Student: The target is the small ribosomal subunit protein mS41 from Kickxellaceae, a family of fungi, and what we have may be only one domain of it. Its sequence is: MGQFDNPETFLKTIGRGCEKFAEKFKDWDHLFRVSSAAMKSDMGIGPKQRKWILMWTNKFRLGINPYLIQTSKKHTMKRSERLARAKRRRHD
The binder is an 88-residue minibinder, and the starting sequence is: MAELFRLAEILEGSENEEIRRAARESRREVERAERGEADFERLNRLVDEAIDVYNRYKGKPESPEAVRMLRALLVNLLDLMEWMIEND

The two are predicted to dock like this:
Amino acid sequence: MGQFDNPETFLKTIGRGCEKFAEKFKDWDHLFRVSSAAMKSDMGIGPKQRKWILMWTNKFRLGINPYLIQTSKKHTMKRSERLARAKRRRHD
Amino acid sequence: MAELFRLAEILEGSENEEIRRAARESRREVERAERGEADFERLNRLVDEAIDVYNRYKGKPESPEAVRMLRALLVNLLDLMEWMIEND
């Protein structure tokens, strides 16, 4: 049974460093109820991780299973970084 | 973005008031995103609320096509959210 019914498994699967905060979530329901503000103030989760978690919990509620969609593990940040590293725009 | 506008426009004609409202709010957020004024937290709250609407009506006999299109709209909004994370 490949169930995503605990924060540790879910956060490991969505990646991007979210797994290091797994112990901060009390249970499955907490993972889906926690606000962005609480993740920031009470759990010390950074803005990129908070946004990633919020997006994926909503994807899961819509029936999009992160275990079945592994393409999100690609380094798209490197592509975005390359675009943002049109670094000469500001000082060229 | 064309797909988001198309889906929202169709759903704004839905007989279901909650679906019409979610669609209207979605169109407003897409318009903001086109102007570079998108806000991730506001969009996430909209998506969260619209998922509640979807789940409330999925599997019911009323408005099955509108419910299916609402899911498609939500998938596209989540793609926008992912894009915002990658381009912030």
């Amino acid at each position: 049974m490949g169930q995503f019914d605990n924060p540790e498994t879910f956060l490991k699967t969505i990646g991007r460093g979210c797994e290091k905060f797994a112990e901060k979530f009390k249970d499955w329901d907490h993972l889906f109820r926690v606000s962005s503000a609480a993740m920031k103030s009470d759990m010390g989760i950074g803005p990129k991780q908070r946004k990633w978690i919020l997006m994926w919990t909503n994807k899961f509620r819509l029936g999009i299973n992160p275990y079945l969609i592994q393409t999100s593990k690609k380094h798209t940040m490197k592509r975005s970084e390359r675009l943002a590293r049109a670094k000469r725009r500001r000082h060229d | 973005m064309a797909e988001l506008f198309r889906l929202a426009e169709i759903l704004e004609g839905s007989e279901n008031e909650e679906i019409r409202r979610a669609a209207r709010e979605s169109r407003r957020e897409v318009e903001r995103a086109e102007r570079g004024e998108a806000d991730f937290e506001r969009l996430n709250r909209l998506v969260d609320e619209a998922i509640d609407v979807y789940n409330r009506y999925k599997g019911k006999p009323e408005s099955p096509e509108a419910v299916r299109m609402l899911r498609a709209l939500l998938v596209n909004l989540l793609d926008l959210m992912e894009w915002m994370i990658e381009n912030d």
What does the site on the target look like?

Tutor: It is mostly helical, and it mixes greasy and positively charged residues. Target Trp52, Leu54, Met55 and Leu62 offer nonpolar surface, with Lys48, Lys51, Lys59 and Arg61 among them and Asn58 as a polar spot. Arg16 and Ile69 add to the site from loops. The binder meets it with its third and fourth helices. On helix 3, Phe40 packs against Lys51 and Leu54, Val47 and Ile51 lie against Asn58, and Asp48 and Asp52 pair with Arg61. On helix 4, Ile85 covers Lys51, Trp52 and Met55, while Glu82 and Glu86 form salt bridges with Lys59 and Arg16. All of this, like every verdict on binding that follows, is computed from models; none of it has been measured.

Student: Start with helix 3. Tell me what F40M does to affinity for the target.

Tutor: Lowers it, according to the prediction, so the parent sequence stays as it is. Phe40 packs on target Lys51 and Leu54; Met40 keeps only Lys51. The modelled pose also shifts, and binder Glu41 loses its hydrogen bond to Ser36. A likely reason is that methionine lacks the flat aromatic ring that covers Leu54.

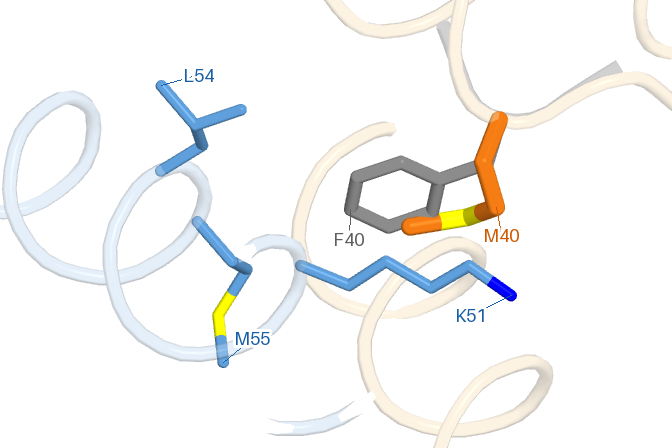
Close-up of F40M, with the old side chain in gray, the new one in orange, and target residues Lys51, Leu54 and Met55 in blue. In every panel, a dashed line is a polar contact in that particular model; the discussion ignores those that don't recur across predictions.

Student: Thinking about D48W/D88S for the binder. One mutation is on helix 3, the other at the very end of the chain. Worth it?

Tutor: Probably, yes. A plain gain in binding is predicted, and this mutant becomes the parent sequence. Asp48 had a salt bridge with target Arg61; Trp48 instead packs on Phe32, Asn58 and Arg61, and its backbone still hydrogen-bonds to Arg61. Asp88 had a salt bridge with Lys51, and Ser88 makes hardly any contact. Two salt bridges go, yet predicted binding improves, so the broad new packing may outweigh them. The mutations came together, so neither can be given the credit.

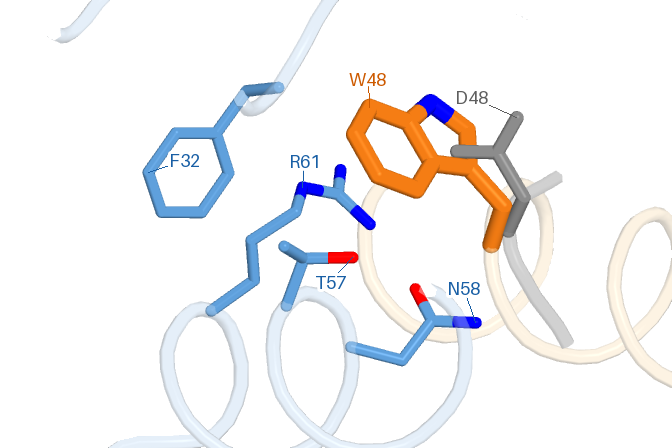
Close-up of D48W, with target residues Phe32, Thr57, Asn58 and Arg61.

Student: Comment on whether W48F/I51Y, both on helix 3, favours or disfavours binding to the target.

Tutor: It disfavours binding, by a large predicted margin, so the parent sequence keeps Trp48 and Ile51. Phe48 touches only Arg61, where Trp48 also reached Phe32 and Asn58. Tyr51 keeps Arg61 and Leu62 but loses Asn58. Nearby, Asp52 loses its salt bridge with Arg61, and Asn55 its hydrogen bond to that residue's backbone. Perhaps the bulkier tyrosine fits poorly here, but the pair doesn't show which mutation does the harm.

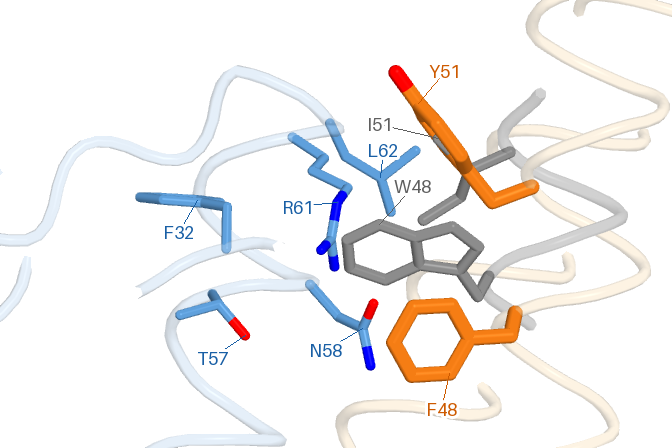
Close-up of W48F/I51Y, with target residues Phe32, Thr57, Asn58, Arg61 and Leu62.

Student: Answer with up, down, or flat: how does the N55T/E82D mutant affect binding?

Tutor: Flat, as predicted, and the parent sequence is unchanged. Asn55 hydrogen-bonds to the backbone of target Arg61, and Thr55 has no lasting contact. On helix 4, Glu82 packs on Trp52 and Met55 and pairs with Lys59; the shorter Asp82 keeps only Met55. Those losses look costly, yet the ranking barely moves, so these contacts may matter little, or one mutation may offset the other.

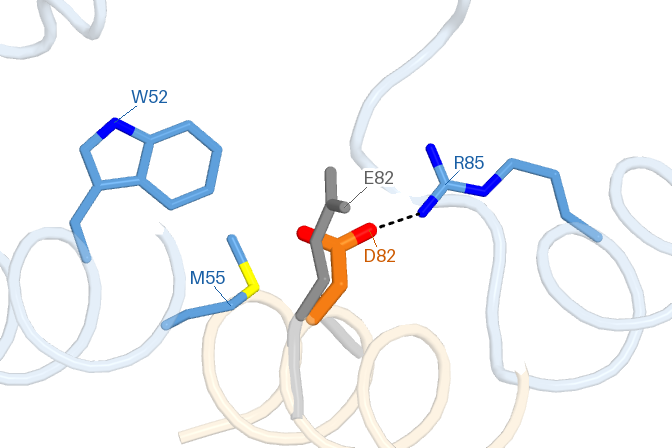
Close-up of E82D, the old binder laid onto the new pose, with target residues Trp52, Met55 and Arg85.

Student: Back to position 51 by itself. Tell me what I51L does to affinity for the target.

Tutor: Lowers it, by prediction, so isoleucine stays in the parent sequence. Leu51 touches the same target residues as Ile51 did: Asn58, Arg61 and Leu62. The changes are around it: the backbone of Asn44 loses its hydrogen bond to Asn58, and Trp48 no longer packs on that residue. The two side chains are equally greasy and differ only in shape, so shape may be what disturbs the neighbours.

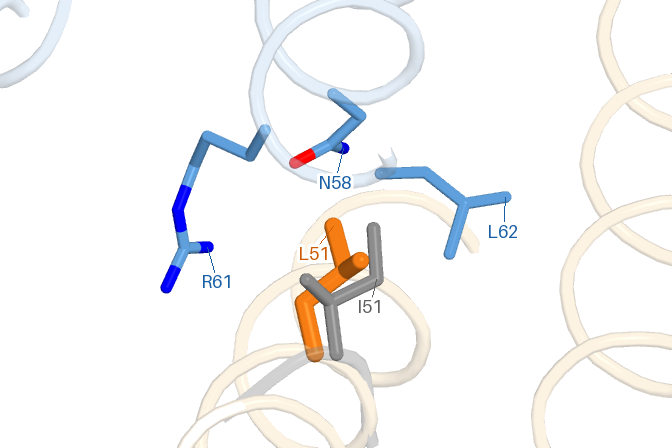
Close-up of I51L, with target residues Asn58, Arg61 and Leu62.

Student: Thinking about V47P for the binder, in the middle of helix 3. Worth it?

Tutor: Probably not; binding is predicted to fall a long way, and the parent sequence keeps Val47. Valine packs on target Asn58, while Pro47 hardly meets it. That one contact seems too small to explain so large a drop. Proline disrupts helices, so the likelier harm is to the helix that carries most of this interface.

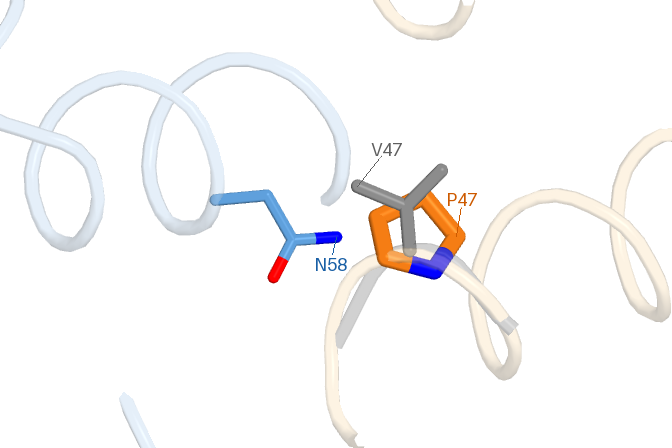
Close-up of V47P, the old binder laid onto the new pose, with target residue Asn58.

Student: Comment on whether F40E/E41D favours or disfavours binding to the target.

Tutor: It disfavours binding, again by a large predicted margin, and is not carried forward. Glu40 gains a salt bridge with target Lys51 but gives up Phe40's packing on Leu54. Asp41, one carbon shorter than glutamate, loses the hydrogen bond to Ser36. A charge beside Leu54 is a poor trade for an aromatic ring, which may be much of the story, though the mutations weren't separated.

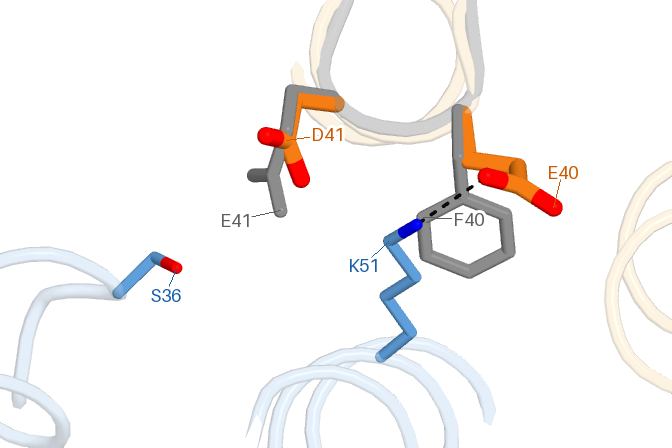
Close-up of F40E/E41D, the old binder laid onto the new pose, with target residues Ser36 and Lys51.

Student: Answer with up, down, or flat: how does the P64A mutant affect binding? That one is on helix 4.

Tutor: Flat, in the prediction, and the parent sequence keeps its proline. Neither Pro64 nor Ala64 has a steady contact with the target. A small nonpolar residue replaces another away from the interface, so little change is unsurprising.

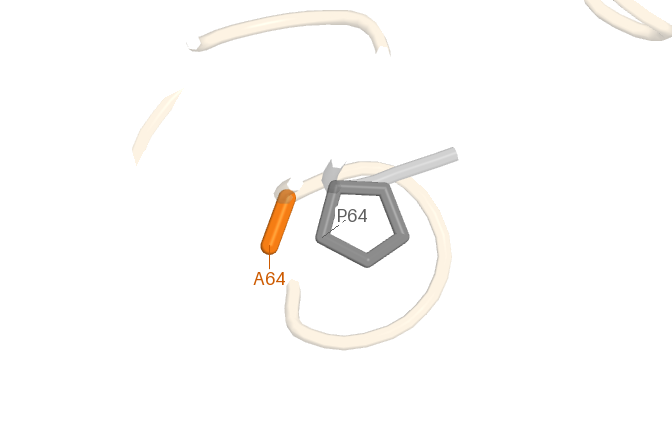
Close-up of P64A, where no target residue is close enough to be drawn.

Student: Tell me what W48S/E86D does to affinity for the target.

Tutor: Leaves it about unchanged, as modelled, so the parent sequence stands. Trp48's packing on Phe32, Asn58 and Arg61 disappears, and Ser48 has a hydrogen bond to Arg61 instead. On helix 4, Asp86 keeps the salt bridge with Arg16 that Glu86 had. The acid's charge probably matters more there than its length. Serine's polar contact may make up for the lost packing, but with two mutations that is tentative.

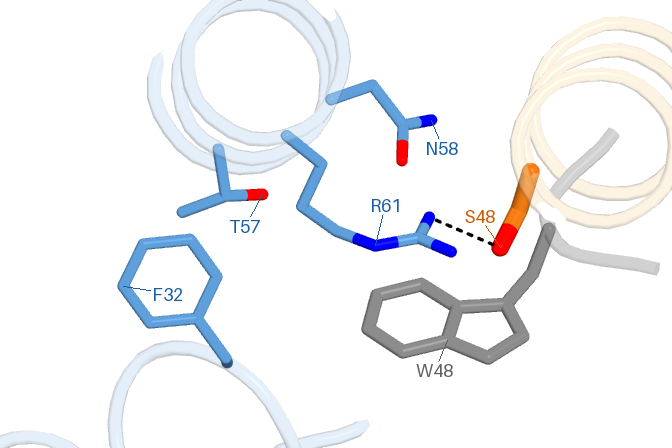
Close-up of W48S, with target residues Phe32, Thr57, Asn58 and Arg61.

Student: Thinking about D52T/I85L for the binder, one mutation on each helix. Worth it?

Tutor: Not for binding; no real change is expected, and the parent sequence remains. Thr52 swaps Asp52's salt bridge with target Arg61 for a hydrogen bond to the same residue. Leu85 covers Lys51, Trp52 and Met55 just as Ile85 did. Both positions keep their partners, which probably explains the level result.

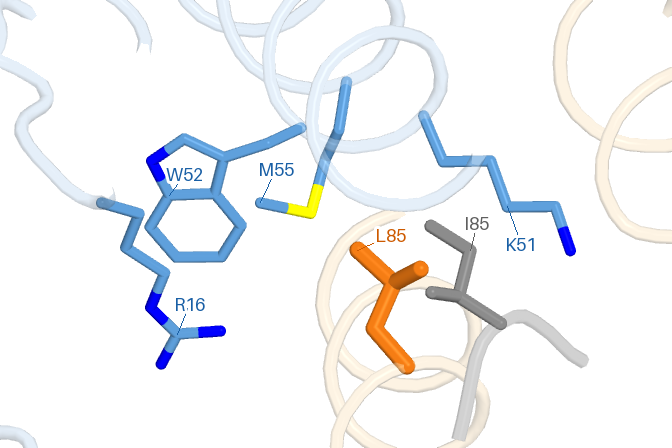
Close-up of I85L, with target residues Arg16, Lys51, Trp52 and Met55.

Student: Now W48S alone. Comment on whether it favours or disfavours binding to the target.

Tutor: It does neither, by prediction; the result is about level and Trp48 stays in the parent sequence. The tryptophan's packing on Phe32, Asn58 and Arg61 is again replaced by a hydrogen bond from Ser48 to Arg61. So the broad ring isn't essential here. That also weakens the idea that its packing explains the gain from D48W/D88S; losing Asp48, or changing Asp88, could matter as much.

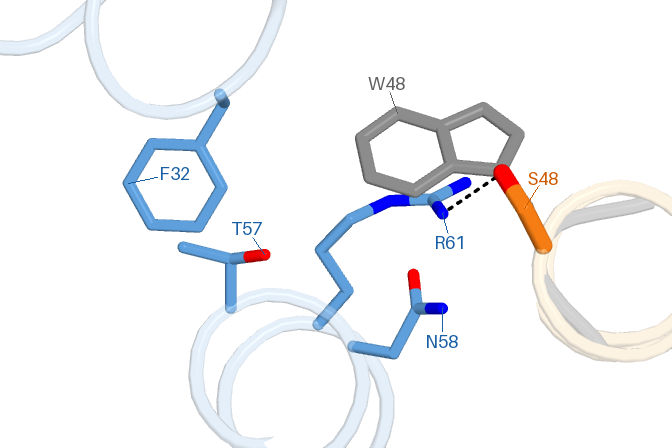
Close-up of W48S as a single mutation, with target residues Phe32, Thr57, Asn58 and Arg61.

Student: Answer with up, down, or flat: how does the E82R mutant affect binding? It reverses a charge on helix 4.

Tutor: Up, plainly, in the prediction, and E82R joins the parent sequence. Glu82 packed on target Trp52 and Met55 and had a salt bridge with Lys59. Arg82 gives up the salt bridge and sits near Arg16, a like charge, which should count against it. It keeps the packing on Trp52 and Met55 and adds Ile69. The longer side chain's extra reach may be what helps, though the contacts don't fully account for the gain.

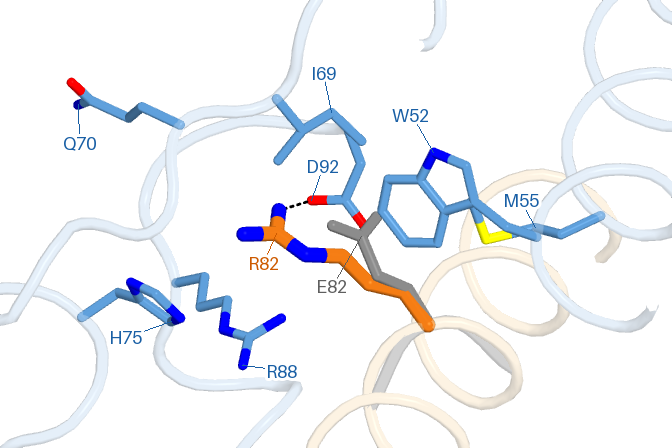
Close-up of E82R, the old binder laid onto the new pose, with target residues Trp52, Met55, Ile69, Gln70, His75, Arg88 and Asp92.

Student: With Arg82 in place, tell me what Y54L/I85W does to affinity for the target.

Tutor: Leaves it about unchanged, the models suggest, so the parent sequence keeps Tyr54 and Ile85. Leu54 nearly loses touch with target Leu62, which Tyr54 packed on. Trp85 leaves Met55 but gains Arg16 and Lys48, including hydrogen bonds with Lys48, and holds on to Lys51 and Trp52. Elsewhere, Phe40 loses Leu54 and Asn55 loses its hydrogen bond to Arg61's backbone. Gains and losses may simply cancel.

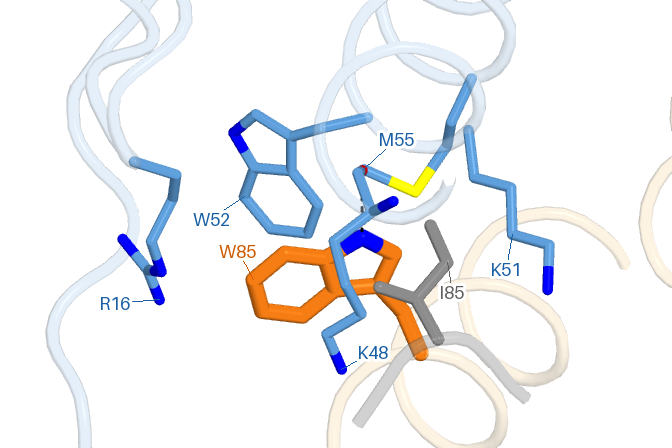
Close-up of I85W, with target residues Arg16, Lys48, Lys51, Trp52 and Met55.

Student: Thinking about I51V for the binder. Worth it?

Tutor: Not for binding; the prediction is about level, and isoleucine stays in the parent sequence. Val51 still packs on target Arg61 and Leu62 but loses Asn58. Valine is smaller than isoleucine but, like it, branched next to the backbone, and that shared shape may be why it is tolerated where leucine was not.

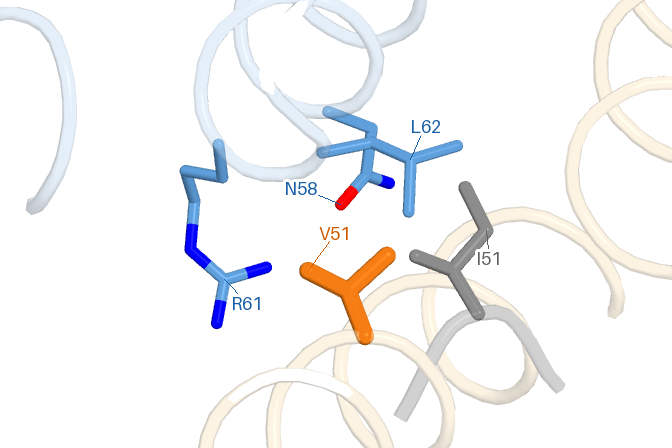
Close-up of I51V, with target residues Asn58, Arg61 and Leu62.

Student: Comment on whether M1W, at the very start of the chain, favours or disfavours binding to the target.

Tutor: It disfavours binding, with a large predicted drop, so Met1 stays in the parent sequence. Neither Met1 nor Trp1 has a steady contact with the target, so the contacts offer no explanation.

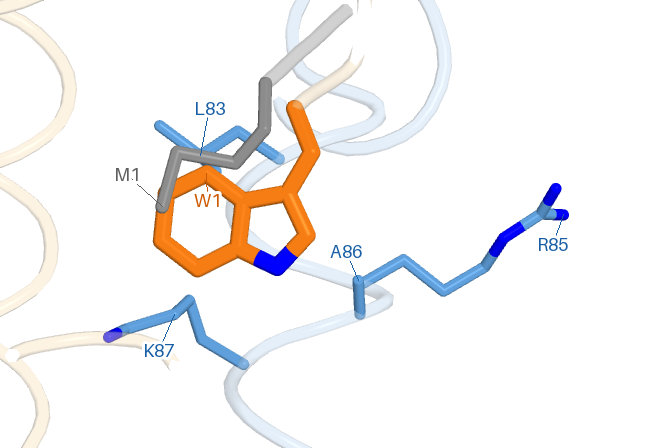
Close-up of M1W, with target residues Leu83, Arg85, Ala86 and Lys87.

Student: Answer with up, down, or flat: how does the M1L mutant affect binding?

Tutor: Down, and far down, by prediction; the parent sequence is kept. Leucine is close to methionine in size and greasiness, and neither holds a steady target contact. The cause remains unexplained.

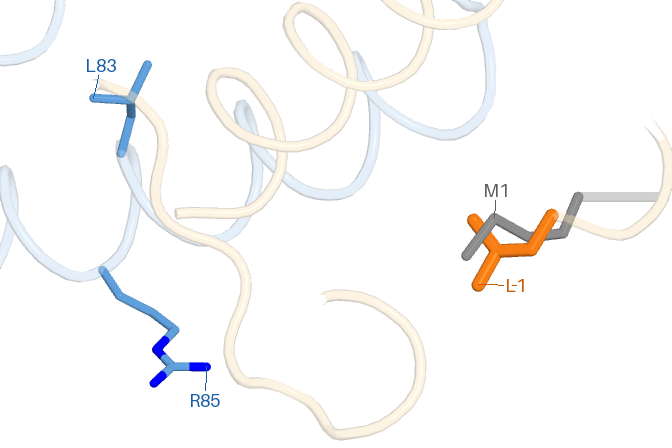
Close-up of M1L, with target residues Leu83 and Arg85.

Student: Tell me what R71Y/R82E, both on helix 4, does to affinity for the target.

Tutor: Lowers it, by prediction, so both arginines stay in the parent sequence. Arg71 packs on target Leu62 and hydrogen-bonds to its backbone; Tyr71 keeps only the packing. Glu82 regains the salt bridge with Lys59 but loses Ile69, and the pose shifts. R82E undoes a mutation that was predicted to help by itself, so it probably accounts for some of the loss. How much R71Y adds is unclear.

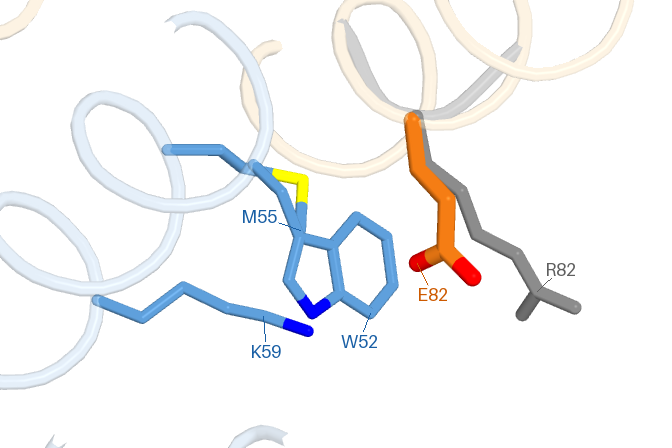
Close-up of R82E, the old binder laid onto the new pose, with target residues Trp52, Met55 and Lys59.

Student: Thinking about W48S for the binder again, now that the parent sequence carries Arg82. Worth it?

Tutor: Not for binding; no real change is expected, and Trp48 is retained. In this parent sequence Trp48 packs on target Asn58 and Arg61, with its backbone hydrogen-bonded to Arg61. Ser48 keeps that backbone bond and adds one from its side chain, while Asn44's backbone loses its bond to Asn58 and the pose shifts. As before, a small polar residue seems able to stand in for the large ring.

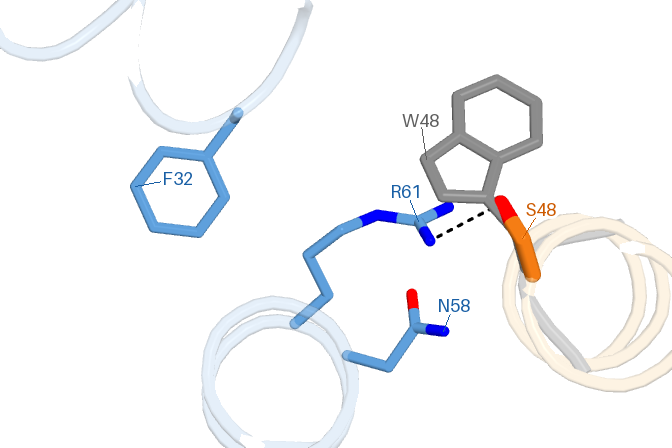
Close-up of W48S in the parent sequence carrying Arg82, with target residues Phe32, Asn58 and Arg61.

Student: Which sequence comes out best overall?

Tutor: The parent sequence as it now stands, with D48W, D88S and E82R added to the start. It is predicted to bind far better than the starting sequence, and its modelled interface is confident: MAELFRLAEILEGSENEEIRRAARESRREVERAERGEADFERLNRLVWEAIDVYNRYKGKPESPEAVRMLRALLVNLLDLMRWMIENS

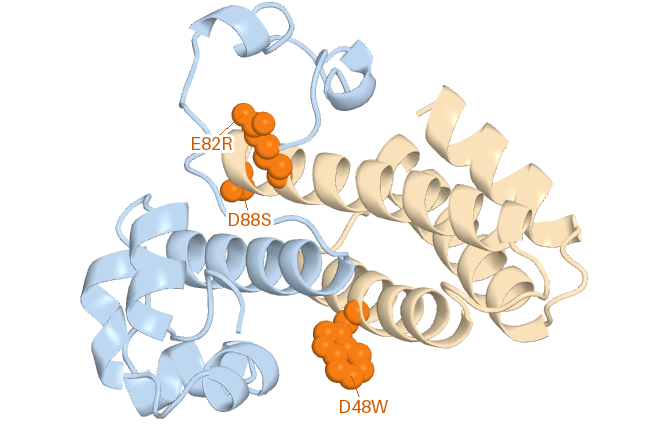
The whole final complex, target in pale blue and binder in pale orange, with the side chains that differ from the start as orange spheres.

Student: So what does this target want from a binder?

Tutor: The predictions favor a greasy core with well-placed polar contacts around it. On helix 3, keep an aromatic ring at 40, facing target Lys51 and Leu54; methionine does worse, and glutamate does much worse alongside E41D. Keep proline out of position 47. At 51, facing Arg61 and Leu62, use isoleucine or valine; leucine is worse, and tyrosine is suspect, though it was tried only with W48F. Position 48 accepts tryptophan or serine. Aspartate there belonged to a weaker design, but it was replaced together with Asp88. At 52, aspartate or threonine can serve Arg61, the latter judged only alongside I85L.

On helix 4, position 85 needs a sizeable nonpolar side chain over Lys51 and Trp52: isoleucine, leucine or tryptophan, the last two seen only in pairs. Position 82 favors arginine over glutamate, so matching opposite charges isn't a reliable guide there. An acid at 86 suits Arg16, and Arg71 is worth keeping, with some doubt. Leave Met1 alone too, even though the models don't show why it matters.